Biochemist: The target is an AsnC family transcriptional regulator from Exiguobacterium: MDQIDQQIVRILQDDARIPWSELGRQIGLSAPAVIERVRKMEDAGIIEGFRAVINPEALAQGLLAIVMFEETRCAGLIEFCKGHPEVVECHRLTGSYNFMVKLQTASVATLERFLDDASVYGKPSTWIRLSTPVPFTGYTI

The starting binder is a nanobody: EVQLVESGGGLVQTGDSLRLSCAASGSSVSPGMMAWFRQAPGKQRELVARVYGAGYAEYADFAKVRFTISRDTAKQTVYLQMSSLRPEDTAVYYCAVFYNRLYYWGQGTQVTVSS

Folding the sequences together gives this model.
């Protein structure tokens, strides 16, 4: 990834809907040249995709919980998480906690039901997110 | 490769009951969430009810009293028992399964409720 590709990625992390001509103007390239570089980065797996960032409150799912599991039935927990739409991330970890699950859900009641259902796959410990002072907004390039 | 086949739709009269069935097949079918949606003519598709792997169910407000969702995990089948049907329940009813960030949809079954 050269310096021009780095500039493109920095701009796209801030505004993925920027017109290609405007991105090109900011970095001194034509729109076709930007498009080709973006396509090459997608083909190379450097850019993995583009997604809308959704406010969970708009979905009535404003409760974020971090659920750590120990003593897991690993394959079963993975399949359970894949089948549960409120699971937004599931990470397999080193150490005594084998998995970390991020659950975006509506309430303490729906959280409790998730925990009850998940407990056959491991021993959960739960933290409710109070706030996110430093949110993910991209990587430093 | 998850395939969903709905059955049990038809033409009925106001006040009748119907039971919809949806069988899921495919090598990767999991005990994930299963749901029923409906789409009336000229309207957007809307959730009717959903059931999670352990059997907990959630209902749209219009469905809470008259409809019951259930599942048979061994048969990979979800059911919608509809009672006290009204003309406004006329719609195509769709089965859905959530797996790995995607919904998979059936072809739909028509339910028509005459007055």
């Amino acid at each position: 990834m050269d310096q021009i590709d780095q500039q493109i990625v920095r701009i796209l992390q801030d505004d993925a809907r920027i017109p290609w001509s405007e991105l090109g103007r900011q970095i001194g390239l034509s729109a076709p040249a930007v498009i080709e570089r973006v396509r090459k980065m997608e083909d190379a797996g450097i850019i993995e995709g583009f997604r809308a960032v959704i406010n969970p409150e708009a979905l009535a799912q404003g409760l974020l919980a971090i659920v750590m599991f120990e003593e897991t039935r690993c394959a079963g927990l993975i399949e359970f998480c894949k089948g549960h739409p409120e699971v937004v991330e599931c990470h397999r970890l080193t150490g005594s906690y084998n998995f970390m699950v991020k659950l975006q859900t509506a309430s303490v009641a729906t959280l409790e039901r998730f925990l009850d259902d998940a407990s056959v796959y491991g021993k959960p410990s739960t933290w409710i997110r109070l706030s996110t002072p430093v949110p993910f907004t991209g990587y430093t390039i | 490769e998850v395939q969903l086949v709905e059955s049990g739709g038809g033409l009925v009269q106001t006040g009748d009951s119907l039971r919809l069935s949806c069988a899921a097949s495919g090598s990767s079918v999991s005990p994930g969430m299963m749901a029923w949606f409906r789409q009336a003519p000229g309207k957007q598709r809307e959730l009717v009810a959903r059931v999670y792997g352990a059997g907990y169910a959630e209902y749209a407000d219009f469905a809470k009293v008259r409809f019951t969702i259930s599942r048979d995990t061994a048969k990979q089948t979800v059911y919608l028992q509809m009672s006290s049907l009204r003309p406004e329940d006329t719609a195509v009813y769709y089965c859905a399964v959530f797996y790995n960030r995607l919904y998979y949809w059936g072809q739909g079954t028509q339910v028509t409720v005459s007055s």

Where do they meet?

Structural biologist: On the target's helical residues between Glu79 and Gly83, the following loop from His84 to Glu86, and another helix bearing Arg113, Asp116 and Asp117. Both chains are numbered sequentially, without an antibody numbering scheme. All structures and shifts in binding here are computed, not measured.

Biochemist: The first candidate changes the binder's Gly53 to Pro, in CDR2. What happens?

Structural biologist: It is predicted to bind more tightly and becomes the running best. Glycine makes no lasting contact, and proline only brushes the target's Gly83. That explains little, so the benefit may come from proline stiffening the loop.

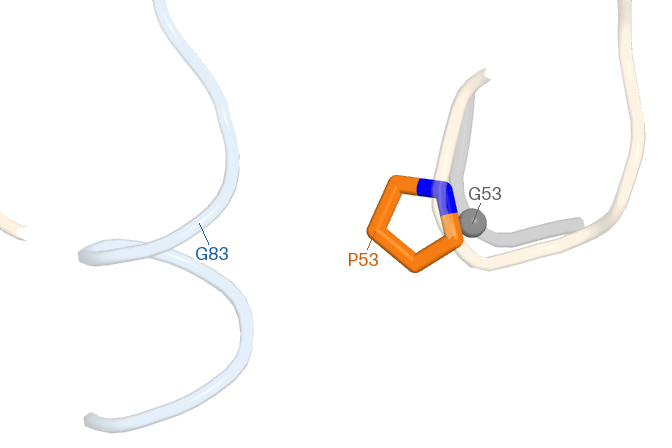
Gly53 to Pro near the target's Gly83, with the old side chain gray, the new one orange and target residues blue. In every panel, a dashed line is a polar contact in that particular model; the discussion ignores those that don't recur across predictions.

Biochemist: What about adding Gly32 to Asn in CDR1 and Tyr99 to Arg in CDR3?

Structural biologist: The pair is expected to reduce affinity and is dropped. Tyr99 hydrogen-bonds to the target's Glu79 and lies against Glu79 and Lys82, whereas arginine only grazes Lys82 and Gly83. Asn32 adds little contact. New hydrogen bonds from the binder's Ala54 and Arg101 apparently fail to compensate.

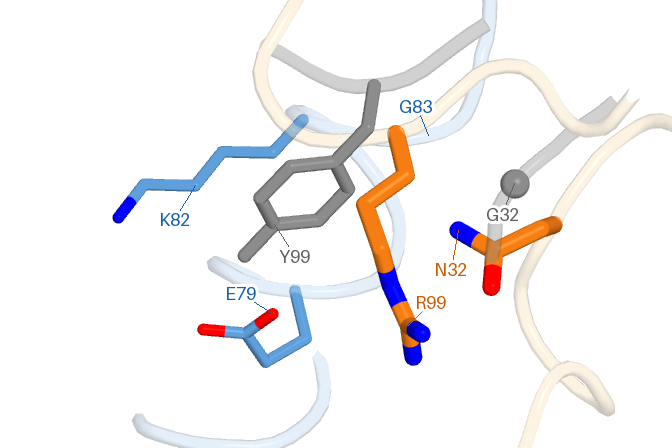
Tyr99 to Arg and Gly32 to Asn, with the target's Glu79, Lys82 and Gly83.

Biochemist: And Tyr56 to Glu, in CDR2?

Structural biologist: That is computed to be unfavorable, so tyrosine stays. It rests against the target's Arg113 and hydrogen-bonds to it. Glutamate forms a salt bridge there, but also brings negative charge close to the target's Asp117. Repulsion and the missing ring probably outweigh the bridge.

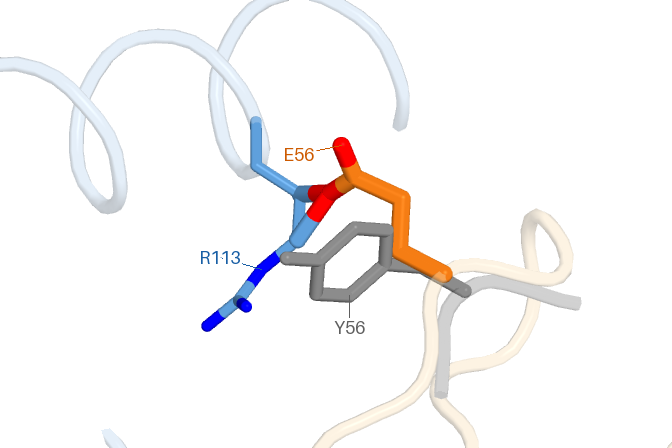
Tyr56 to Glu beside the target's Arg113.

Biochemist: How do Tyr52 to His and Tyr56 to Val fare together in CDR2?

Structural biologist: They are predicted to destabilize the complex greatly and are discarded. The tyrosines cover the target's His84, Pro85 and Arg113. With both replaced by smaller residues, no reliable binding arrangement emerges, so the new contacts are unknown.

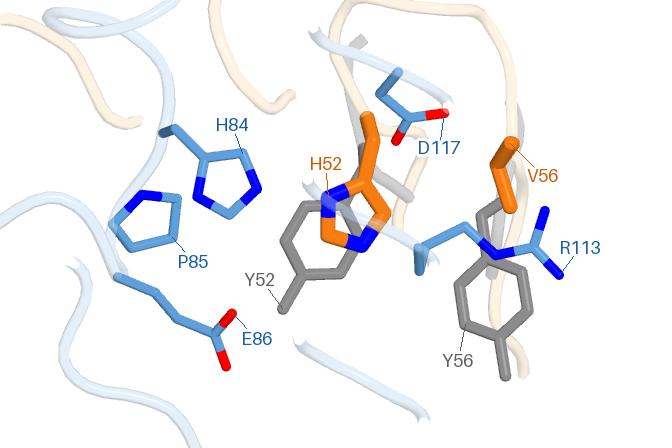
Tyr52 to His and Tyr56 to Val, with the target's His84, Pro85, Glu86, Arg113 and Asp117.

Biochemist: Next comes Tyr52 to Phe with Tyr99 to Trp.

Structural biologist: This candidate is expected to enhance affinity and takes over as the running best. Phe52 keeps the packing against the target's His84 and Pro85, suggesting the hydroxyl is dispensable. Trp99 gives up tyrosine's hydrogen bond but spreads across Glu79, Lys82 and Gly83. The wider coverage may help, despite the binder's Arg101 nearing the like-charged Arg51 of the target, though neither change is tested alone.

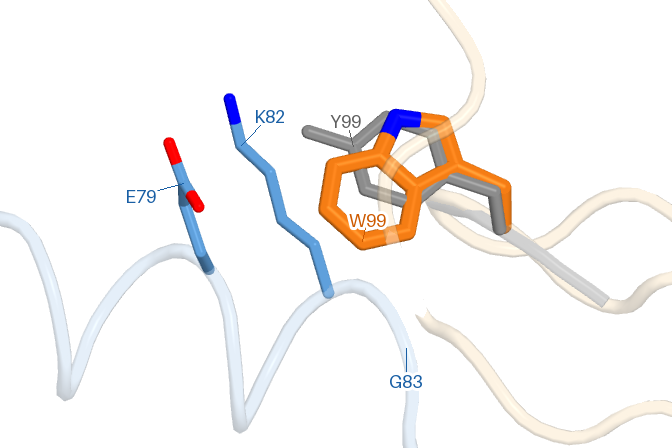
Tyr99 to Trp against the target's Glu79, Lys82 and Gly83.

Biochemist: What does Tyr56 to Gln do?

Structural biologist: The candidate is predicted to bind more weakly and is set aside. Glutamine still leans on the target's Arg113 but loses the hydrogen bond. Since this neutral replacement also falls short, charge is probably only part of glutamate's problem. A flat ring likely suits arginine's flat, charged end better.

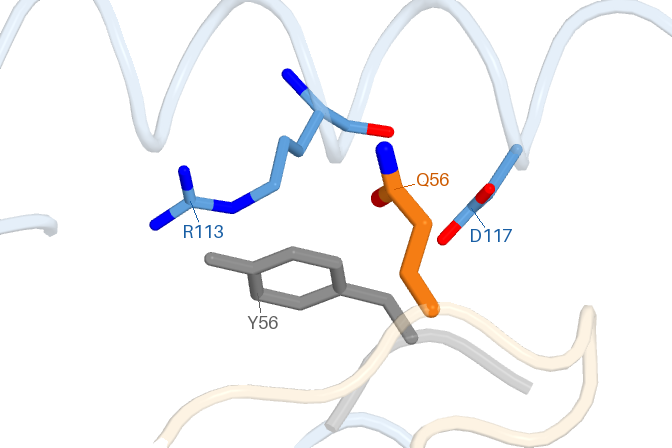
Tyr56 to Gln near the target's Arg113 and Asp117.

Biochemist: And Gly32 to Tyr, with Leu102 to Arg in CDR3?

Structural biologist: Together they are computed to be strongly favorable, giving a new running best. Where glycine merely skims the target's Gly83, Tyr32 lies against Gly83 and Glu79 and hydrogen-bonds to Glu79. The binder's Pro31 now meets Glu79 and Phe80, and Pro53 meets Asp117, while Tyr56 loses its hydrogen bond to Arg113 and Trp99 its packing on Glu79. Neither residue at 102 makes steady contact, so Tyr32 is the likelier contributor, but the changes are not separated.

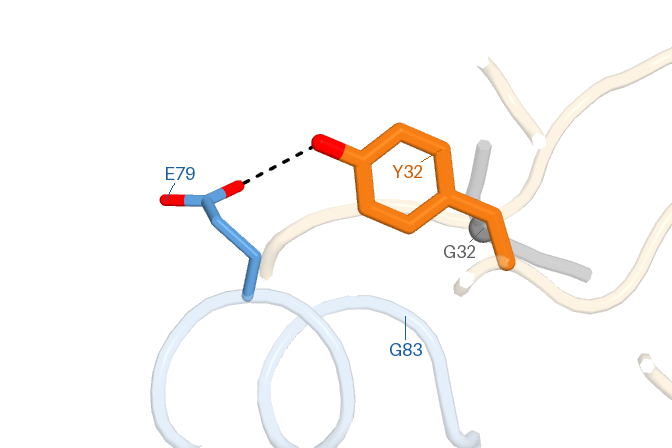
Gly32 to Tyr with the target's Glu79 and Gly83.

Biochemist: How about Ala54 to Ser in CDR2 and Phe98 to Asn in CDR3?

Structural biologist: Affinity is expected to fall sharply, so neither is kept. Ser54 adds a hydrogen bond to the target's Asp117 alongside the existing backbone one. Asn98 bonds to Gly83's backbone, but of the three residues phenylalanine covers, Gly83, His84 and Pro85, it packs only against the last. The binder's Tyr56 also loses its hydrogen bond and packing with Asp116. Extra polar bonds seem a poor trade for aromatic coverage.

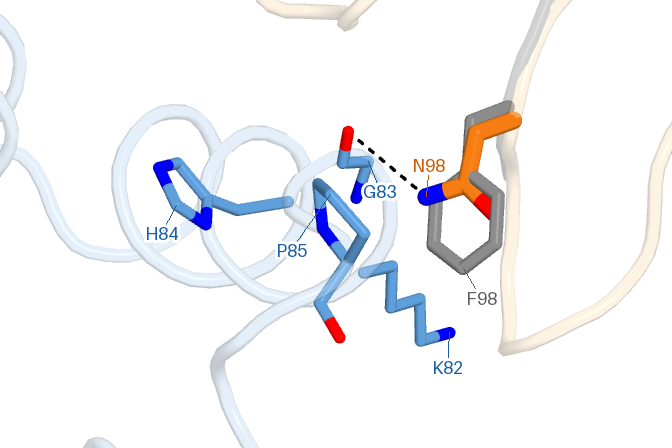
Phe98 to Asn with the target's Lys82, Gly83, His84 and Pro85.

Biochemist: What follows from Pro53 to Val with Tyr56 to His?

Structural biologist: Much weaker binding is predicted, and the running best stands. Pro53 sits against the target's Phe80 and Asp117, while valine finds no stable contact. His56 scarcely reaches Arg113 and lacks tyrosine's hold on Asp116. The nanobody shifts, and its Tyr32 gains other contacts but loses the bond to Glu79. Both CDR2 residues may help set the orientation.

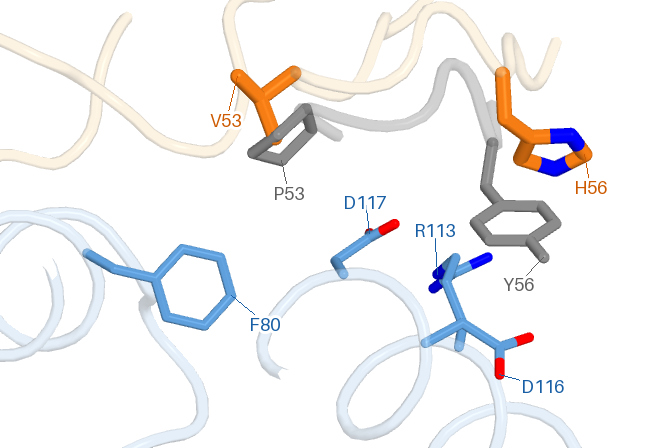
Tyr56 to His and Pro53 to Val, with the target's Phe80, Arg113, Asp116 and Asp117.

Biochemist: And Tyr32 to Arg alone?

Structural biologist: It is predicted to destabilize the complex substantially and is not retained. Despite its opposite charge, arginine forms no salt bridge with the target's Glu79 and packs only against Gly83. The hydrogen bonds to Glu79 from binder positions 32 and 99 both vanish, as does Pro31's contact there. A new salt bridge from the binder's Arg50 to Glu86 seems insufficient. This isolates tyrosine's advantage over arginine here.

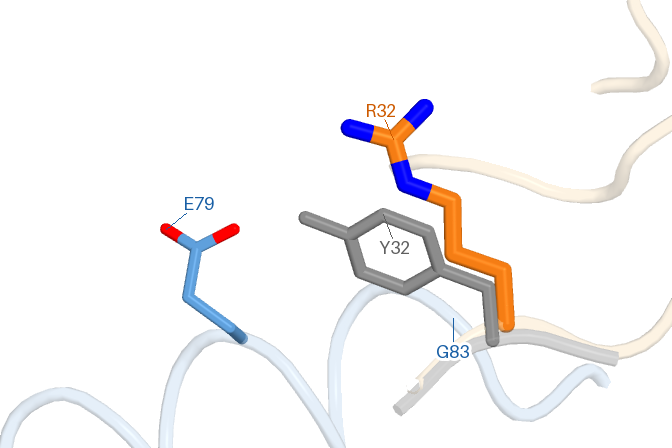
Tyr32 to Arg beside the target's Glu79 and Gly83.

Biochemist: What of Tyr32 to Trp and Met33 to Phe, both in CDR1?

Structural biologist: That combination is computed to be highly unfavorable and is left behind. Trp32 covers the target's Gly83 but loses Glu79. Phe33 keeps methionine's contact with Pro85 but not its backbone hydrogen bond to Gly83. The binder's Pro31 and Pro53 lose packing too. The bulkier pair may keep the loop from seating closely.

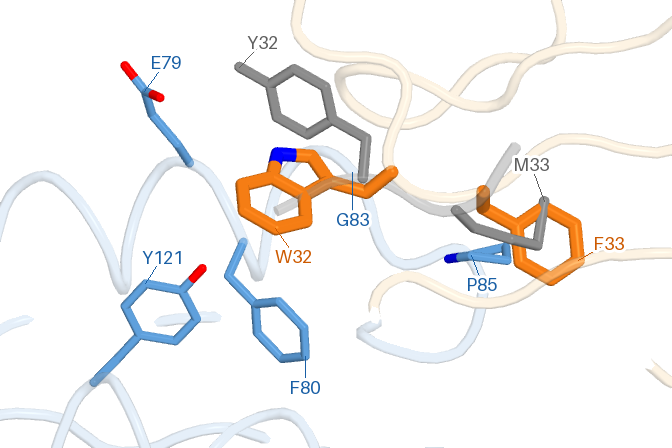
Tyr32 to Trp and Met33 to Phe, with the target's Glu79, Phe80, Gly83, Pro85 and Tyr121.

Biochemist: Then Tyr32 to Thr, with Arg50 to Lys in CDR2?

Structural biologist: These are expected to reduce affinity markedly, so neither carries forward. Arg50 only lightly touches the target's Pro85 and Glu86, while Tyr32 grips Glu79. Threonine's hydroxyl may lack the reach, but the modelled placement is too uncertain to tell.

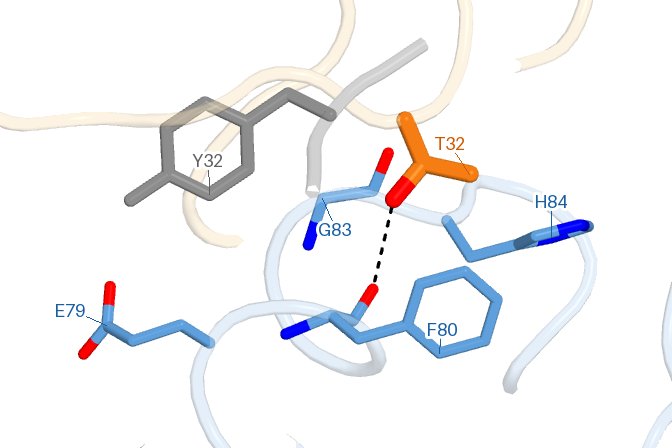
Tyr32 to Thr near the target's Glu79, Phe80, Gly83 and His84.

Biochemist: Suppose Tyr32 to Arg is paired with Phe98 to Ile.

Structural biologist: That candidate is predicted to bind far more weakly and is passed over. It removes two rings that contact the target's Gly83, and no dependable pose results. Arg32 is already costly alone, so isoleucine's share is unclear.

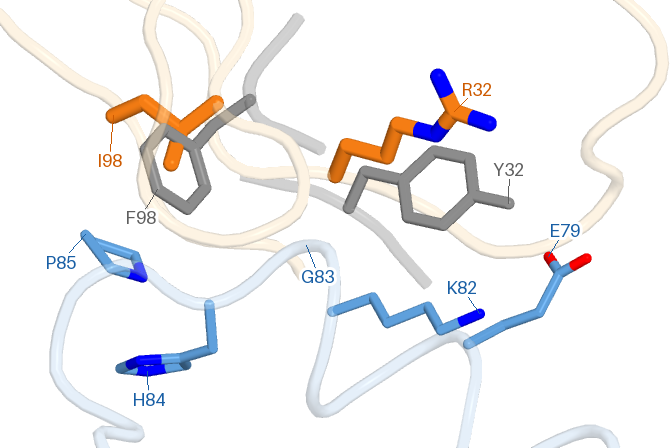
Phe98 to Ile and Tyr32 to Arg, with the target's Glu79, Lys82, Gly83, His84 and Pro85.

Biochemist: How does Phe52 to His fare?

Structural biologist: It is computed to be unfavorable, and phenylalanine remains. Histidine leaves the target's His84 and Pro85 to touch and hydrogen-bond with Asp117. The binder's Met33 loses its backbone bond to Gly83, and Tyr56 trades Asp116 for a hydrogen bond to Arg113. A less polar, six-membered ring seems better suited to covering that loop.

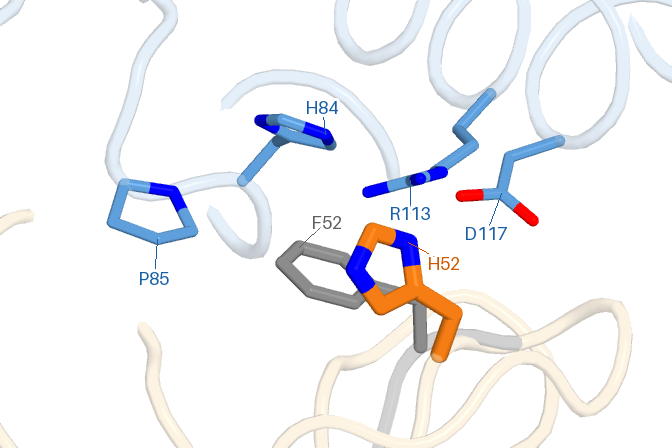
Phe52 to His with the target's His84, Pro85, Arg113 and Asp117.

Biochemist: And Glu58 to Thr in CDR2, with Phe98 to Trp?

Structural biologist: The pair is expected to reduce affinity, leaving the running best in place. Trp98 covers the same target residues as phenylalanine, but Thr58 loses glutamate's salt bridge to Arg113, and Tyr56 again swaps Asp116 for a bond to Arg113. The missing bridge is a plausible cause, though tryptophan's bulk could contribute.

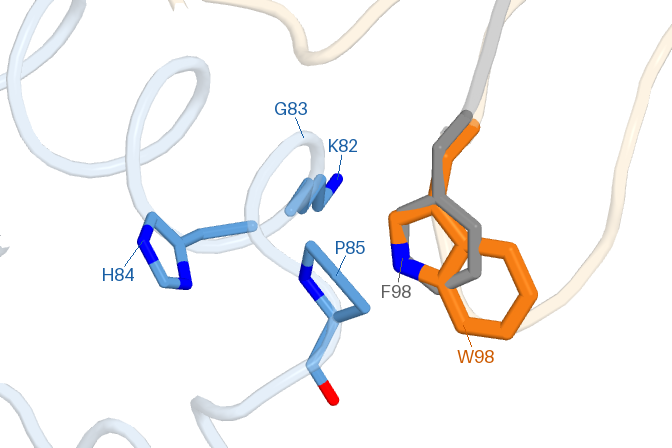
Phe98 to Trp against the target's Lys82, Gly83, His84 and Pro85.

Biochemist: Which design is best overall?

Structural biologist: The one carrying Gly32 to Tyr, Tyr52 to Phe, Gly53 to Pro, Tyr99 to Trp and Leu102 to Arg. It has a confidently modelled interface and is predicted to bind much more tightly than the start: EVQLVESGGGLVQTGDSLRLSCAASGSSVSPYMMAWFRQAPGKQRELVARVFPAGYAEYADFAKVRFTISRDTAKQTVYLQMSSLRPEDTAVYYCAVFWNRRYYWGQGTQVTVSS

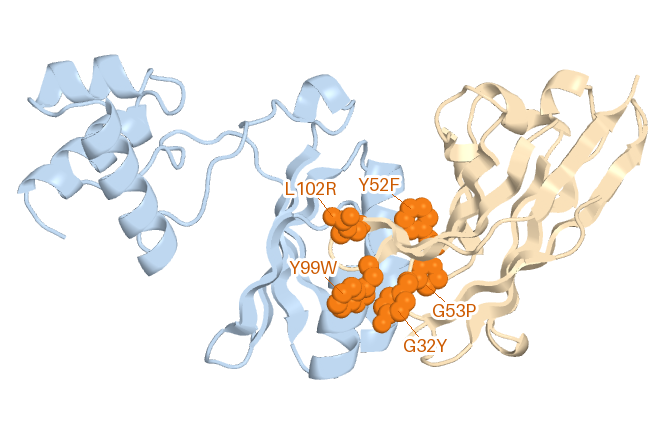
The final complex, with the target pale blue, the binder pale orange and side chains that differ from the start as orange spheres.

Biochemist: So what does this target want from a binder?

Structural biologist: The predictions favor aromatic coverage of its surface from Glu79 to Pro85. On the binder, that means tyrosine at 32 and tryptophan at 99, both hydrogen-bonding to Glu79, and phenylalanines at 52 and 98 over His84 and Pro85. Backbone hydrogen bonds tie the binder's Met33 to Gly83 and its Asn100 to Lys82. Toward the other helix, they favor proline at 53 against Phe80 and Asp117, tyrosine at 56 against Arg113 and Asp116, and probably glutamate at 58 to pair with Arg113.

They disfavor trading those rings for smaller or more polar side chains, even ones that add hydrogen bonds, and enlarging positions 32 and 33 together. Opposite charge alone is not enough either: arginine at 32 and glutamate at 56 are both predicted to bind more weakly than tyrosine.